The target is a tail fiber protein from Pseudomonadota.

Target sequence: MQSIETHETNPSVDDNSVTLDTPISRGKTTINTLNLRKPQSGELRGVQLIELLNMDVATLIKILPRITSPSITAPEAAGMDPADLLACGSKISAFLLQKSVKTDVCLVA

Starting antibody Fv, with heavy and light chains each numbered sequentially: VH: QVQLVQSGAEVKKPGSSVKVSCKASGGSFRTSVINWVRQAPGQGLEWMGGILPVISLTNYAQKFQGRVTITADKSTSTAYMELSSLRSEDTAVYYCARIQVTFGDKLQTMIVWGQGTTVTVSS VL: QSVLTQPPSASGTPGQRVTISCSGSSSIMRLKSINWYQQLPGTAPKLLIYDNNKRPSGVPDRFSGSKSGTSASLAISGLQSEDEADYYCAAQFVALALQVFGGGIKLTVL

Folding the sequences together gives this model.
């Protein structure tokens, strides 16, 4: 049993990428992987924490352009495969949960 | 329409391992969260761990870290929980629970439980 | 121990209204909705209330839920003998693939 158990049970706090099941097309090129970063306070303008933690679609479409690399557009976010959108929402939620909440639910990073 | 069917009861000796399966039908398996919850005789529900298959995310309760492995096979829509180094205190009913995620304007969830798998650990 | 706290037992008589409580830290209760599960003797748990106060199809309207501050409540009006069961509050963190349960409360119908 190599490191799968440890790596799978501890999604790295540094693992900020989502490999897309449905790549985003840009003419002759495609985006296969999005790198997400923790939003800064200014990037949360117009977005409520409870909406992000409940993976509200309109809210995800607003924030993804602000925090993705390569930066995607709102129309591109609106056209994402739902499974890819869920993957992005999961990463964002992990960024925004306070350390005390993670400790309270006995998570191991 | 959404259902979970678990593998059958097991009798195990201390020190061995058990692997319980949980086959999901209906809905999208990739966007489901599968949680594993056990209940020892006369006790409450105890969360063991969970998996979100779309990103292969697993998390485990600290009590079980190092002894439990949760996996999913997307091709068969089946989740597995393996508990190693069994002791008599691991005698319990083991449940899987599915949180099916769907999108509308807001995230919507459906929650379904498997029927339970009795694991008895005895000499 | 349990991140969500429930008293260990409650009782009522048929026809009465019973309220079952669940409390948790401000960080959890402010951010997450509470679900309630009913577990009849010898059976798997069943979803009774979701999203604090919503009933799935098939759950009688005499079951109701609420949440205020750091406390959530399940109310059962018109108590019936078949309501004798264990009741669990829970919070789910879909993005973290986890669920947190209260310790459960045994409801006895006298």
């Amino acid at each position: 049993m190599q490191s799968i158990e440890t790596h799978e049970t501890n999604p790295s706090v540094d693992d900020n990428s989502v490999t897309l099941d449905t790549p985003i097309s840009r003419g002759k090129t495609t985006i296969n992987t999005l790198n997400l970063r923790k939003p800064q306070s200014g990037e949360l303008r117009g977005v409520q924490l409870i909406e992000l933690l409940n993976m509200d679609v309109a809210t995800l479409i607003k924030i993804l352009p602000r925090i993705t690399s390569p930066s995607i557009t709102a129309p591109e976010a609106a056209g994402m495969d739902p499974a890819d959108l869920l993957a992005c929402g999961s990463k964002i939620s992990a960024f925004l949960l306070q350390k005390s909440v993670k400790t309270d639910v006995c998570l191991v990073a | 329409q959404v259902q979970l069917v678990q593998s059958g009861a097991e009798v195990k000796k201390p020190g061995s391992s058990v692997k319980v399966s949980c086959k999901a039908s209906g809905g999208s398996f990739r966007t489901s969260v599968i949680n594993w919850v056990r209940q020892a005789p006369g006790q409450g529900l105890e969360w063991m761990g969970g998996i979100l298959p779309v990103i292969s995310l697993t998390n485990y309760a600290q009590k079980f870290q190092g002894r439990v492995t949760i996996t999913a096979d997307k091709s068969t829509s089946t989740a597995y929980m393996e508990l190693s180094s069994l002791r008599s205190e691991d005698t319990a009913v083991y449940y899987c629970a599915r949180i099916q995620v769907t999108f509308g304007d807001k995230l919507q969830t459906m929650i379904v439980w498997g029927q339970g798998t009795t694991v008895t650990v005895s000499s | 121990q349990s991140v969500l706290t429930q008293p260990p037992s409650a009782s009522g008589t048929p026809g009465q209204r019973v309220t079952i409580s669940c409390s948790g830290s401000s960080s959890i209760m402010r951010l997450k909705s509470i679900n309630w599960y009913q577990q009849l003797p010898g059976t798997a748990p069943k979803l009774l209330i979701y999203d604090n106060n919503k009933r799935p199809s098939g759950v009688p309207d005499r079951f109701s839920g609420s949440k205020s501050g750091t406390s959530a409540s399940l109310a059962i009006s018109g108590l019936q003998s078949e309501d004798e069961a264990d009741y669990y509050c829970a919070a789910q963190f879909v993005a973290l693939a986890l669920q947190v349960f209260g310790g459960g409360i045994k409801l006895t119908v006298l």

All structures and effects here are computed rather than measured, with each effect derived by comparing predicted interfaces.

Round 1 makes heavy Thr31Pro/Leu57Val, and in a word the predicted effect is neutral. In CDR-H1, Thr31 rests against target Ala83 and Leu86, whereas proline keeps only Leu86. In CDR-H2, Val57 loses the leucine's faint contact with target Ser90. The antibody repositions, losing the salt bridge from heavy Arg30 to target Asp21 but gaining backbone hydrogen bonds from heavy Gly104 to target Asn54 and Met55. These changes may cancel out. The start remains the working design.

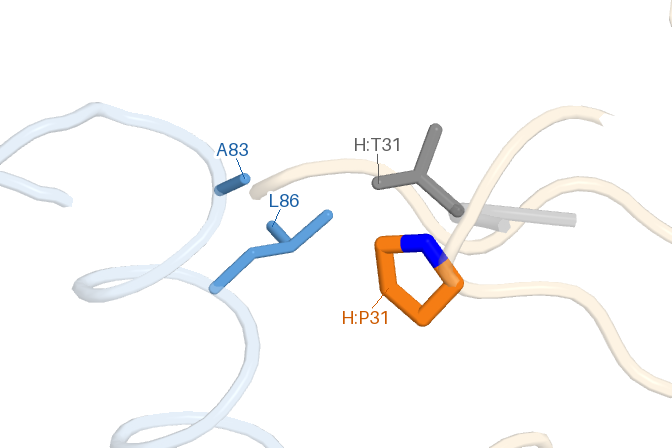
Heavy Thr31Pro beside target Ala83 and Leu86, with the old side chain gray, the new one orange and target residues blue. These views use one predicted model apiece and draw its polar contacts as dashes; the text follows the consensus of the predictions, so the two can differ.

Round 2 tries light Lys32Phe/Gln99Ala, and predicted affinity is far higher than for the working design. In CDR-L1, Lys32 only grazes target Leu53 and Asn54, while phenylalanine lies against the helical target residues Val101 and Val105, a nonpolar surface that plausibly suits a ring. Ala99 in CDR-L3 makes only marginal contact. In the altered pose, light Phe93 sits against target Leu53, Ser93 and Leu97, and heavy Asn59 hydrogen-bonds to target Lys102. This round cannot separate the substitutions, and both enter the working design.

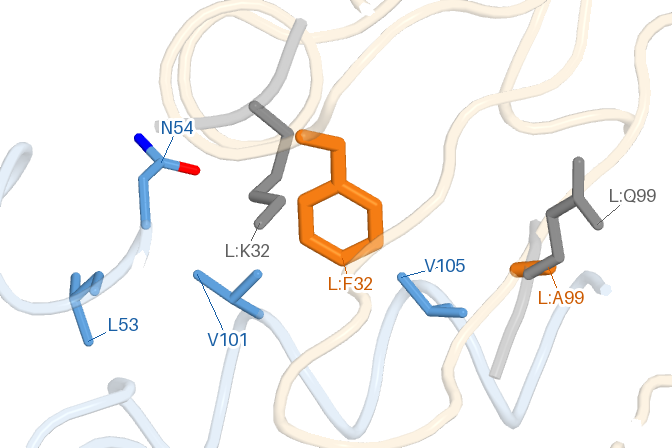
Light Lys32Phe/Gln99Ala with target Leu53, Asn54, Val101 and Val105.

Round 3 models heavy Asn59Tyr with light Phe93Thr, which appears to impair binding. Heavy Tyr59 trades the hydrogen bond to target Lys102 for nonpolar contact with target Leu107 and Ala109. In CDR-L3, the small threonine scarcely reaches target Leu53 and loses Ser93 and Leu97, and the antibody moves. Either substitution could be responsible, and neither is kept.

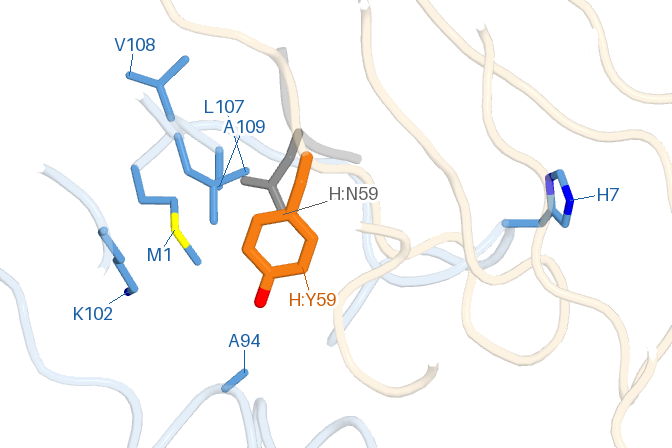
Heavy Asn59Tyr with target residues including Lys102, Leu107 and Ala109.

Carrying light Phe93Ser in round 4, the binder forms a weaker predicted interaction than the working design does. Serine retains only a trace of contact with target Leu53, where the ring covers Leu53, Ser93 and Leu97. Since this substitution stands alone, it suggests that the leucine-lined patch needs a large side chain to cover it. Light Phe93 stays.

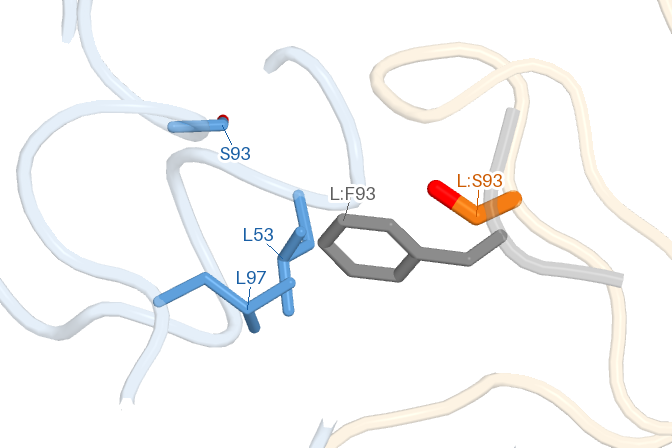
Light Phe93Ser with target Leu53, Ser93 and Leu97.

In round 5, the modeled grip of the heavy Leu52Asn variant loosens. This CDR-H2 leucine lightly brushes target Leu86 and Ser90, and asparagine brushes only Ser90. The antibody resettles, gaining a salt bridge from heavy Arg30 to target Asp84 but losing the backbone hydrogen bond between light Ala95 and target Ser90. A polar amide may be poorly suited to the edge of target Leu86. Leucine is retained.

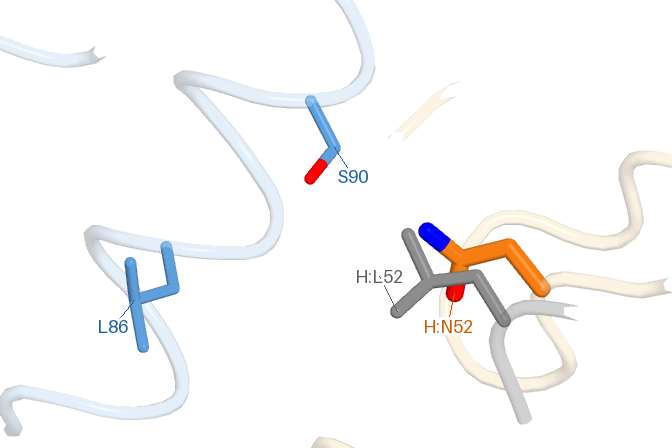
Heavy Leu52Asn with target Leu86 and Ser90.

Round 6 pairs heavy Phe103Trp with light Phe93Pro, and the prediction, in short, is far worse. In CDR-H3, tryptophan keeps the contacts with target Val57, Pro82, Leu85 and Leu86 and adds Met55. Light Pro93 gives up nearly all of the ring's contact and may also distort its loop, and the pose changes. That loss echoes round 4, although the tryptophan may share the blame. Both are dropped.

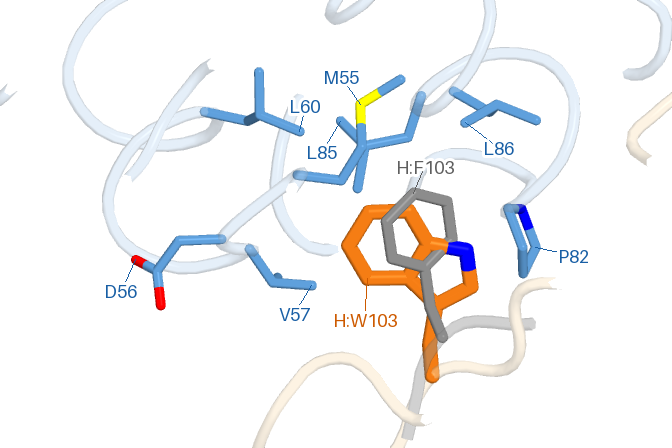
Heavy Phe103Trp with target residues including Met55, Val57, Pro82, Leu85 and Leu86.

Round 7 tries heavy Ile55Asp with light Leu96Phe, and predicted affinity is far lower than for the working design. Heavy Ile55 sits against target Ala87, which aspartate hardly reaches. Light Phe96 keeps target Ala94 and Leu97 but exchanges Ser93 for Leu107. Heavy Asn59 and Gln62 also lose their hydrogen bonds to the target. An unpaired charge, an oversized ring or both could explain the decline, and neither is carried forward.

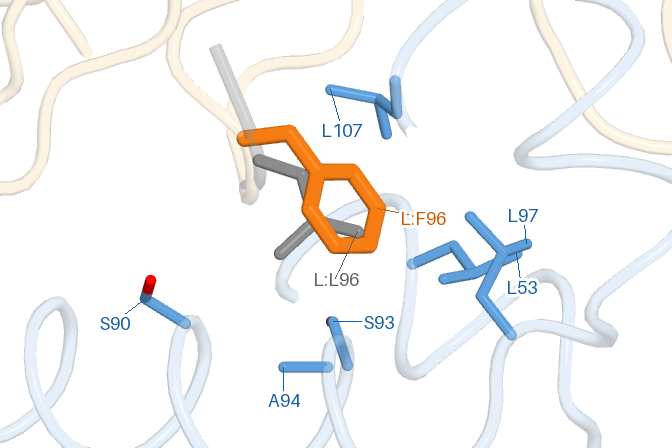
Light Leu96Phe with target residues including Ser93, Ala94, Leu97 and Leu107.

What round 8 models is heavy Val101Ile with light Arg30Gly/Phe93His, and it appears to weaken binding. Heavy position 101 meets target Leu86 either way, and light position 30 stays at the fringe of target Ile50. Light His93 hydrogen-bonds to the backbone of target Leu53 but loses the phenylalanine's packing. The bond may be too little compensation, though the other substitutions could contribute. The working design is unchanged.

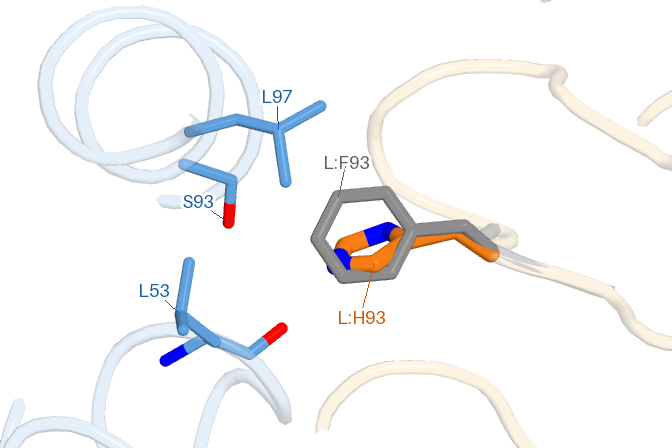
Light Phe93His with target Leu53, Ser93 and Leu97.

With heavy Thr31Gln/Phe103Tyr/Gly104Glu in round 9, the binder forms a stronger predicted interaction than the working design does. Gln31 contacts target Pro82 and Ala83 in place of Ala83 and Leu86. Tyr103 holds target Val57 and Pro82 but releases Leu85 and Leu86, and Glu104 has no stable partner. Heavy Leu52 takes over from heavy Val101 against target Leu86. These contacts do not readily explain the gain. All three substitutions join the working design.

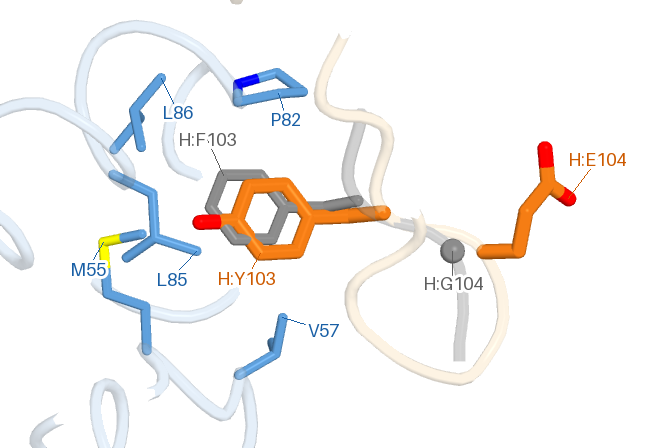
Heavy Phe103Tyr/Gly104Glu with target Met55, Val57, Pro82, Leu85 and Leu86.

In round 10, light Phe32Lys greatly loosens the predicted grip. The restored lysine hydrogen-bonds to target Asn54 but abandons target Val101 and Val105. The antibody reorients, and light Phe93 comes away from target Leu53. New hydrogen bonds from light Ser25 and Ser27 to target Asp104 apparently cannot replace the nonpolar contact. This reversal isolates light Phe32 and supports a major role for it in round 2, so it stays.

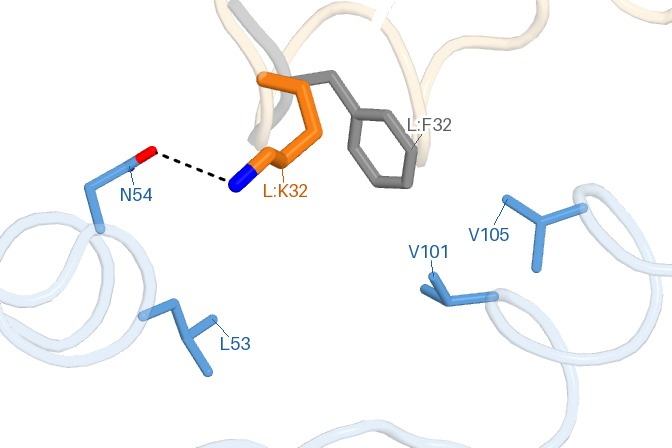
Light Phe32Lys with target Leu53, Asn54, Val101 and Val105.

Round 11 makes heavy Leu57Asp, and in a word the prediction is better. Leucine only skims target Ser90, whereas aspartate forms a salt bridge with Lys91 on the same helix. Pairing opposite charges at an underused position probably explains the gain. Heavy Trp47 also meets target Cys106, and heavy Val101 returns to target Leu86. Heavy Asp57 enters the working design.

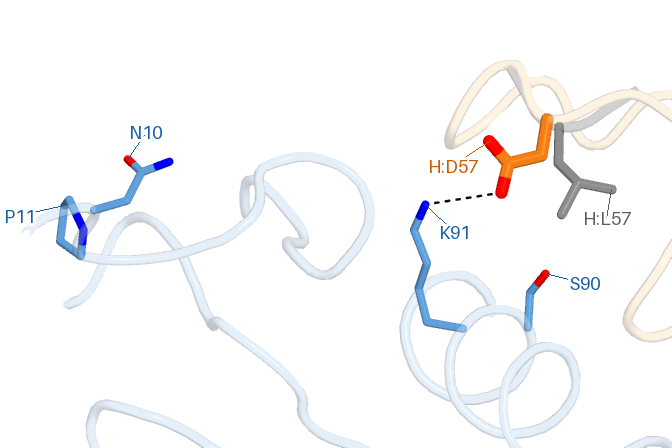
Heavy Leu57Asp with target residues including Ser90 and Lys91.

For heavy Ile55Tyr/Leu107Val in round 12, computed affinity is lower than for the working design. Tyr55 leaves target Ala87, lies along Ser90 and Lys91, and hydrogen-bonds to that serine. In CDR-H3, Val107 contacts target Asp56 instead of Met55. The salt bridge from heavy Asp57 to target Lys91 disappears, perhaps because the tyrosine crowds the lysine. Neither substitution is kept.

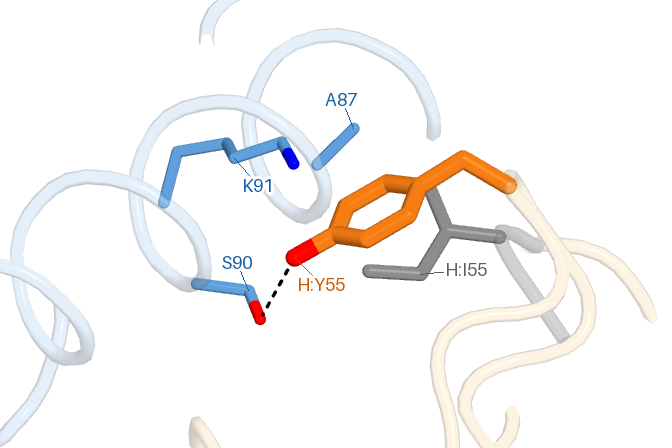
Heavy Ile55Tyr with target Ala87, Ser90 and Lys91.

Round 13 models light Ser27Arg/Phe93Tyr, which appears to leave binding about the same. Arg27 turns glancing contacts into packing with target Val101 and a salt bridge with target Asp104. Tyr93 preserves the ring's contacts and adds hydrogen bonds to target Ser93 and the Leu53 backbone. The retained ring probably explains the tolerance, while the new polar bonds may only repay the cost of displacing water. The working design stands.

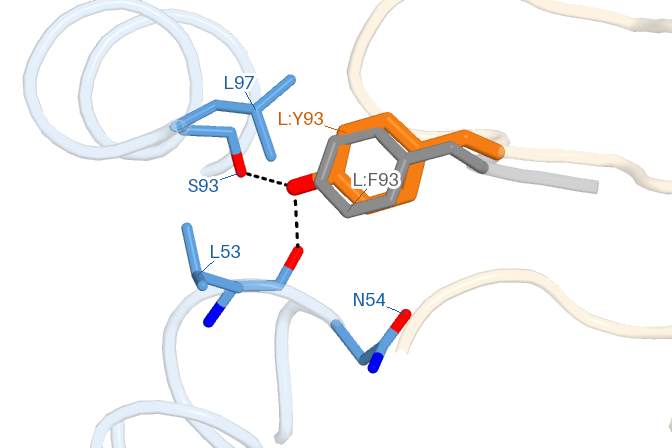
Light Phe93Tyr with target Leu53, Asn54, Ser93 and Leu97.

Carrying heavy Tyr103Met in round 14, the binder roughly matches the working design in predicted strength. Tyrosine at this stage contacts target Val57, Pro82 and Leu85. Methionine covers these and target Leu86, which heavy Leu52 in turn releases. This patch seems to accept a flexible nonpolar chain as readily as a ring. Heavy Tyr103 remains.

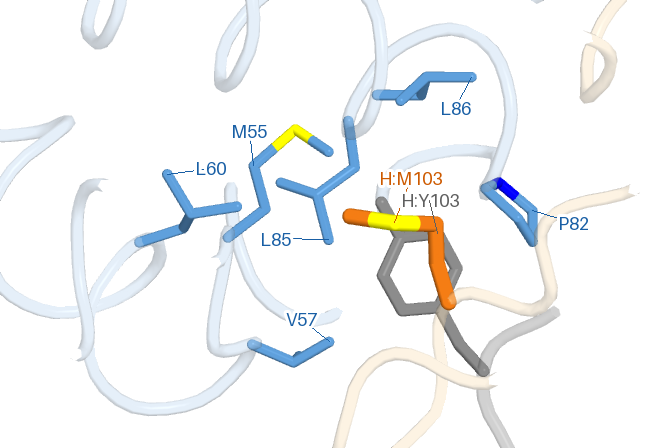
Heavy Tyr103Met with target residues including Val57, Pro82, Leu85 and Leu86.

In round 15, heavy Leu52Phe with light Ala99Val loosens the modeled grip. Heavy Phe52 extends beyond target Leu86 to Met55 and Ser90, while light Val99 remains at the margin of target Val105 and Ala109. No contact is lost, so the contacts do not explain the result, though extra bulk at either position might strain the fit. Both are discarded.

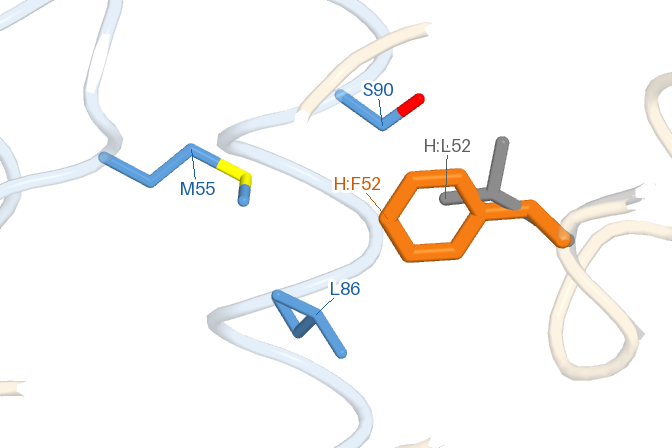
Heavy Leu52Phe with target Met55, Leu86 and Ser90.

Round 16 makes heavy Ile55Asp/Asp57Tyr/Leu107Trp, and the prediction, in a word, is worse. Asp55 loses the isoleucine's close fit to target Ala87 and Lys91. Tyr57 replaces the salt bridge to target Lys91 with a hydrogen bond to target Lys102. Trp107 hydrogen-bonds to the target Met55 backbone and spreads onto Val57 and Pro82, while heavy Tyr103 loses target Pro82 and Leu85. The CDR-H2 losses and competition between the rings may both matter, and none of the substitutions is kept.

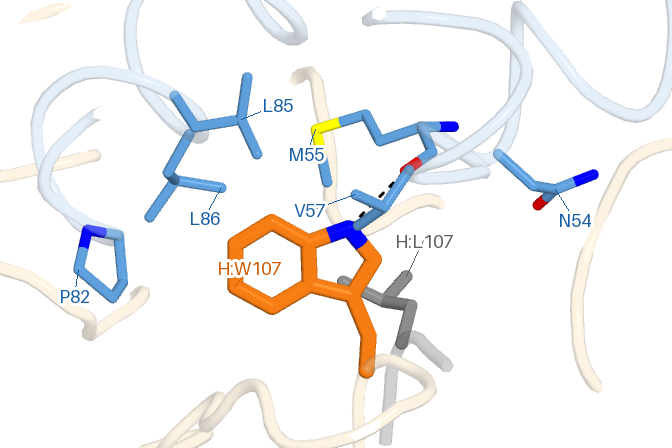
Heavy Leu107Trp with target residues including Met55, Val57, Pro82 and Leu85.

The best design overall is the working design from round 11, carrying heavy Thr31Gln/Leu57Asp/Phe103Tyr/Gly104Glu and light Lys32Phe/Gln99Ala. It is predicted to bind far better than the start, and its interface is modeled with confidence.

Final sequence: VH: QVQLVQSGAEVKKPGSSVKVSCKASGGSFRQSVINWVRQAPGQGLEWMGGILPVISDTNYAQKFQGRVTITADKSTSTAYMELSSLRSEDTAVYYCARIQVTYEDKLQTMIVWGQGTTVTVSS VL: QSVLTQPPSASGTPGQRVTISCSGSSSIMRLFSINWYQQLPGTAPKLLIYDNNKRPSGVPDRFSGSKSGTSASLAISGLQSEDEADYYCAAQFVALALAVFGGGIKLTVL

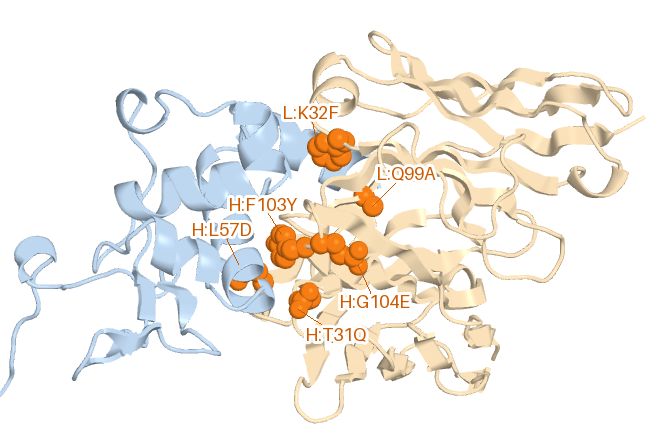
The final complex, with the target pale blue, the binder pale orange and side chains that differ from the start as orange spheres.

Against this target, the predictions favor nonpolar coverage of the helices, supported by a well-placed charge. The clearest preferences are phenylalanine at light 32 against target Val101 and Val105, phenylalanine or tyrosine at light 93 against target Leu53, Ser93 and Leu97, and aspartate at heavy 57 opposite target Lys91. Heavy 103 suits a large, mostly nonpolar side chain such as tyrosine or methionine near target Val57 and Pro82, and heavy 52 favors leucine beside target Leu86. Keeping heavy Ile55, heavy Leu107 and light Leu96 is also favored, though only on evidence from combined substitutions.

The predictions disfavor lysine at light 32, small side chains at light 93 and asparagine at heavy 52. They also argue against giving up nonpolar packing or the salt bridge to target Lys91 in exchange for hydrogen bonds or extra bulk.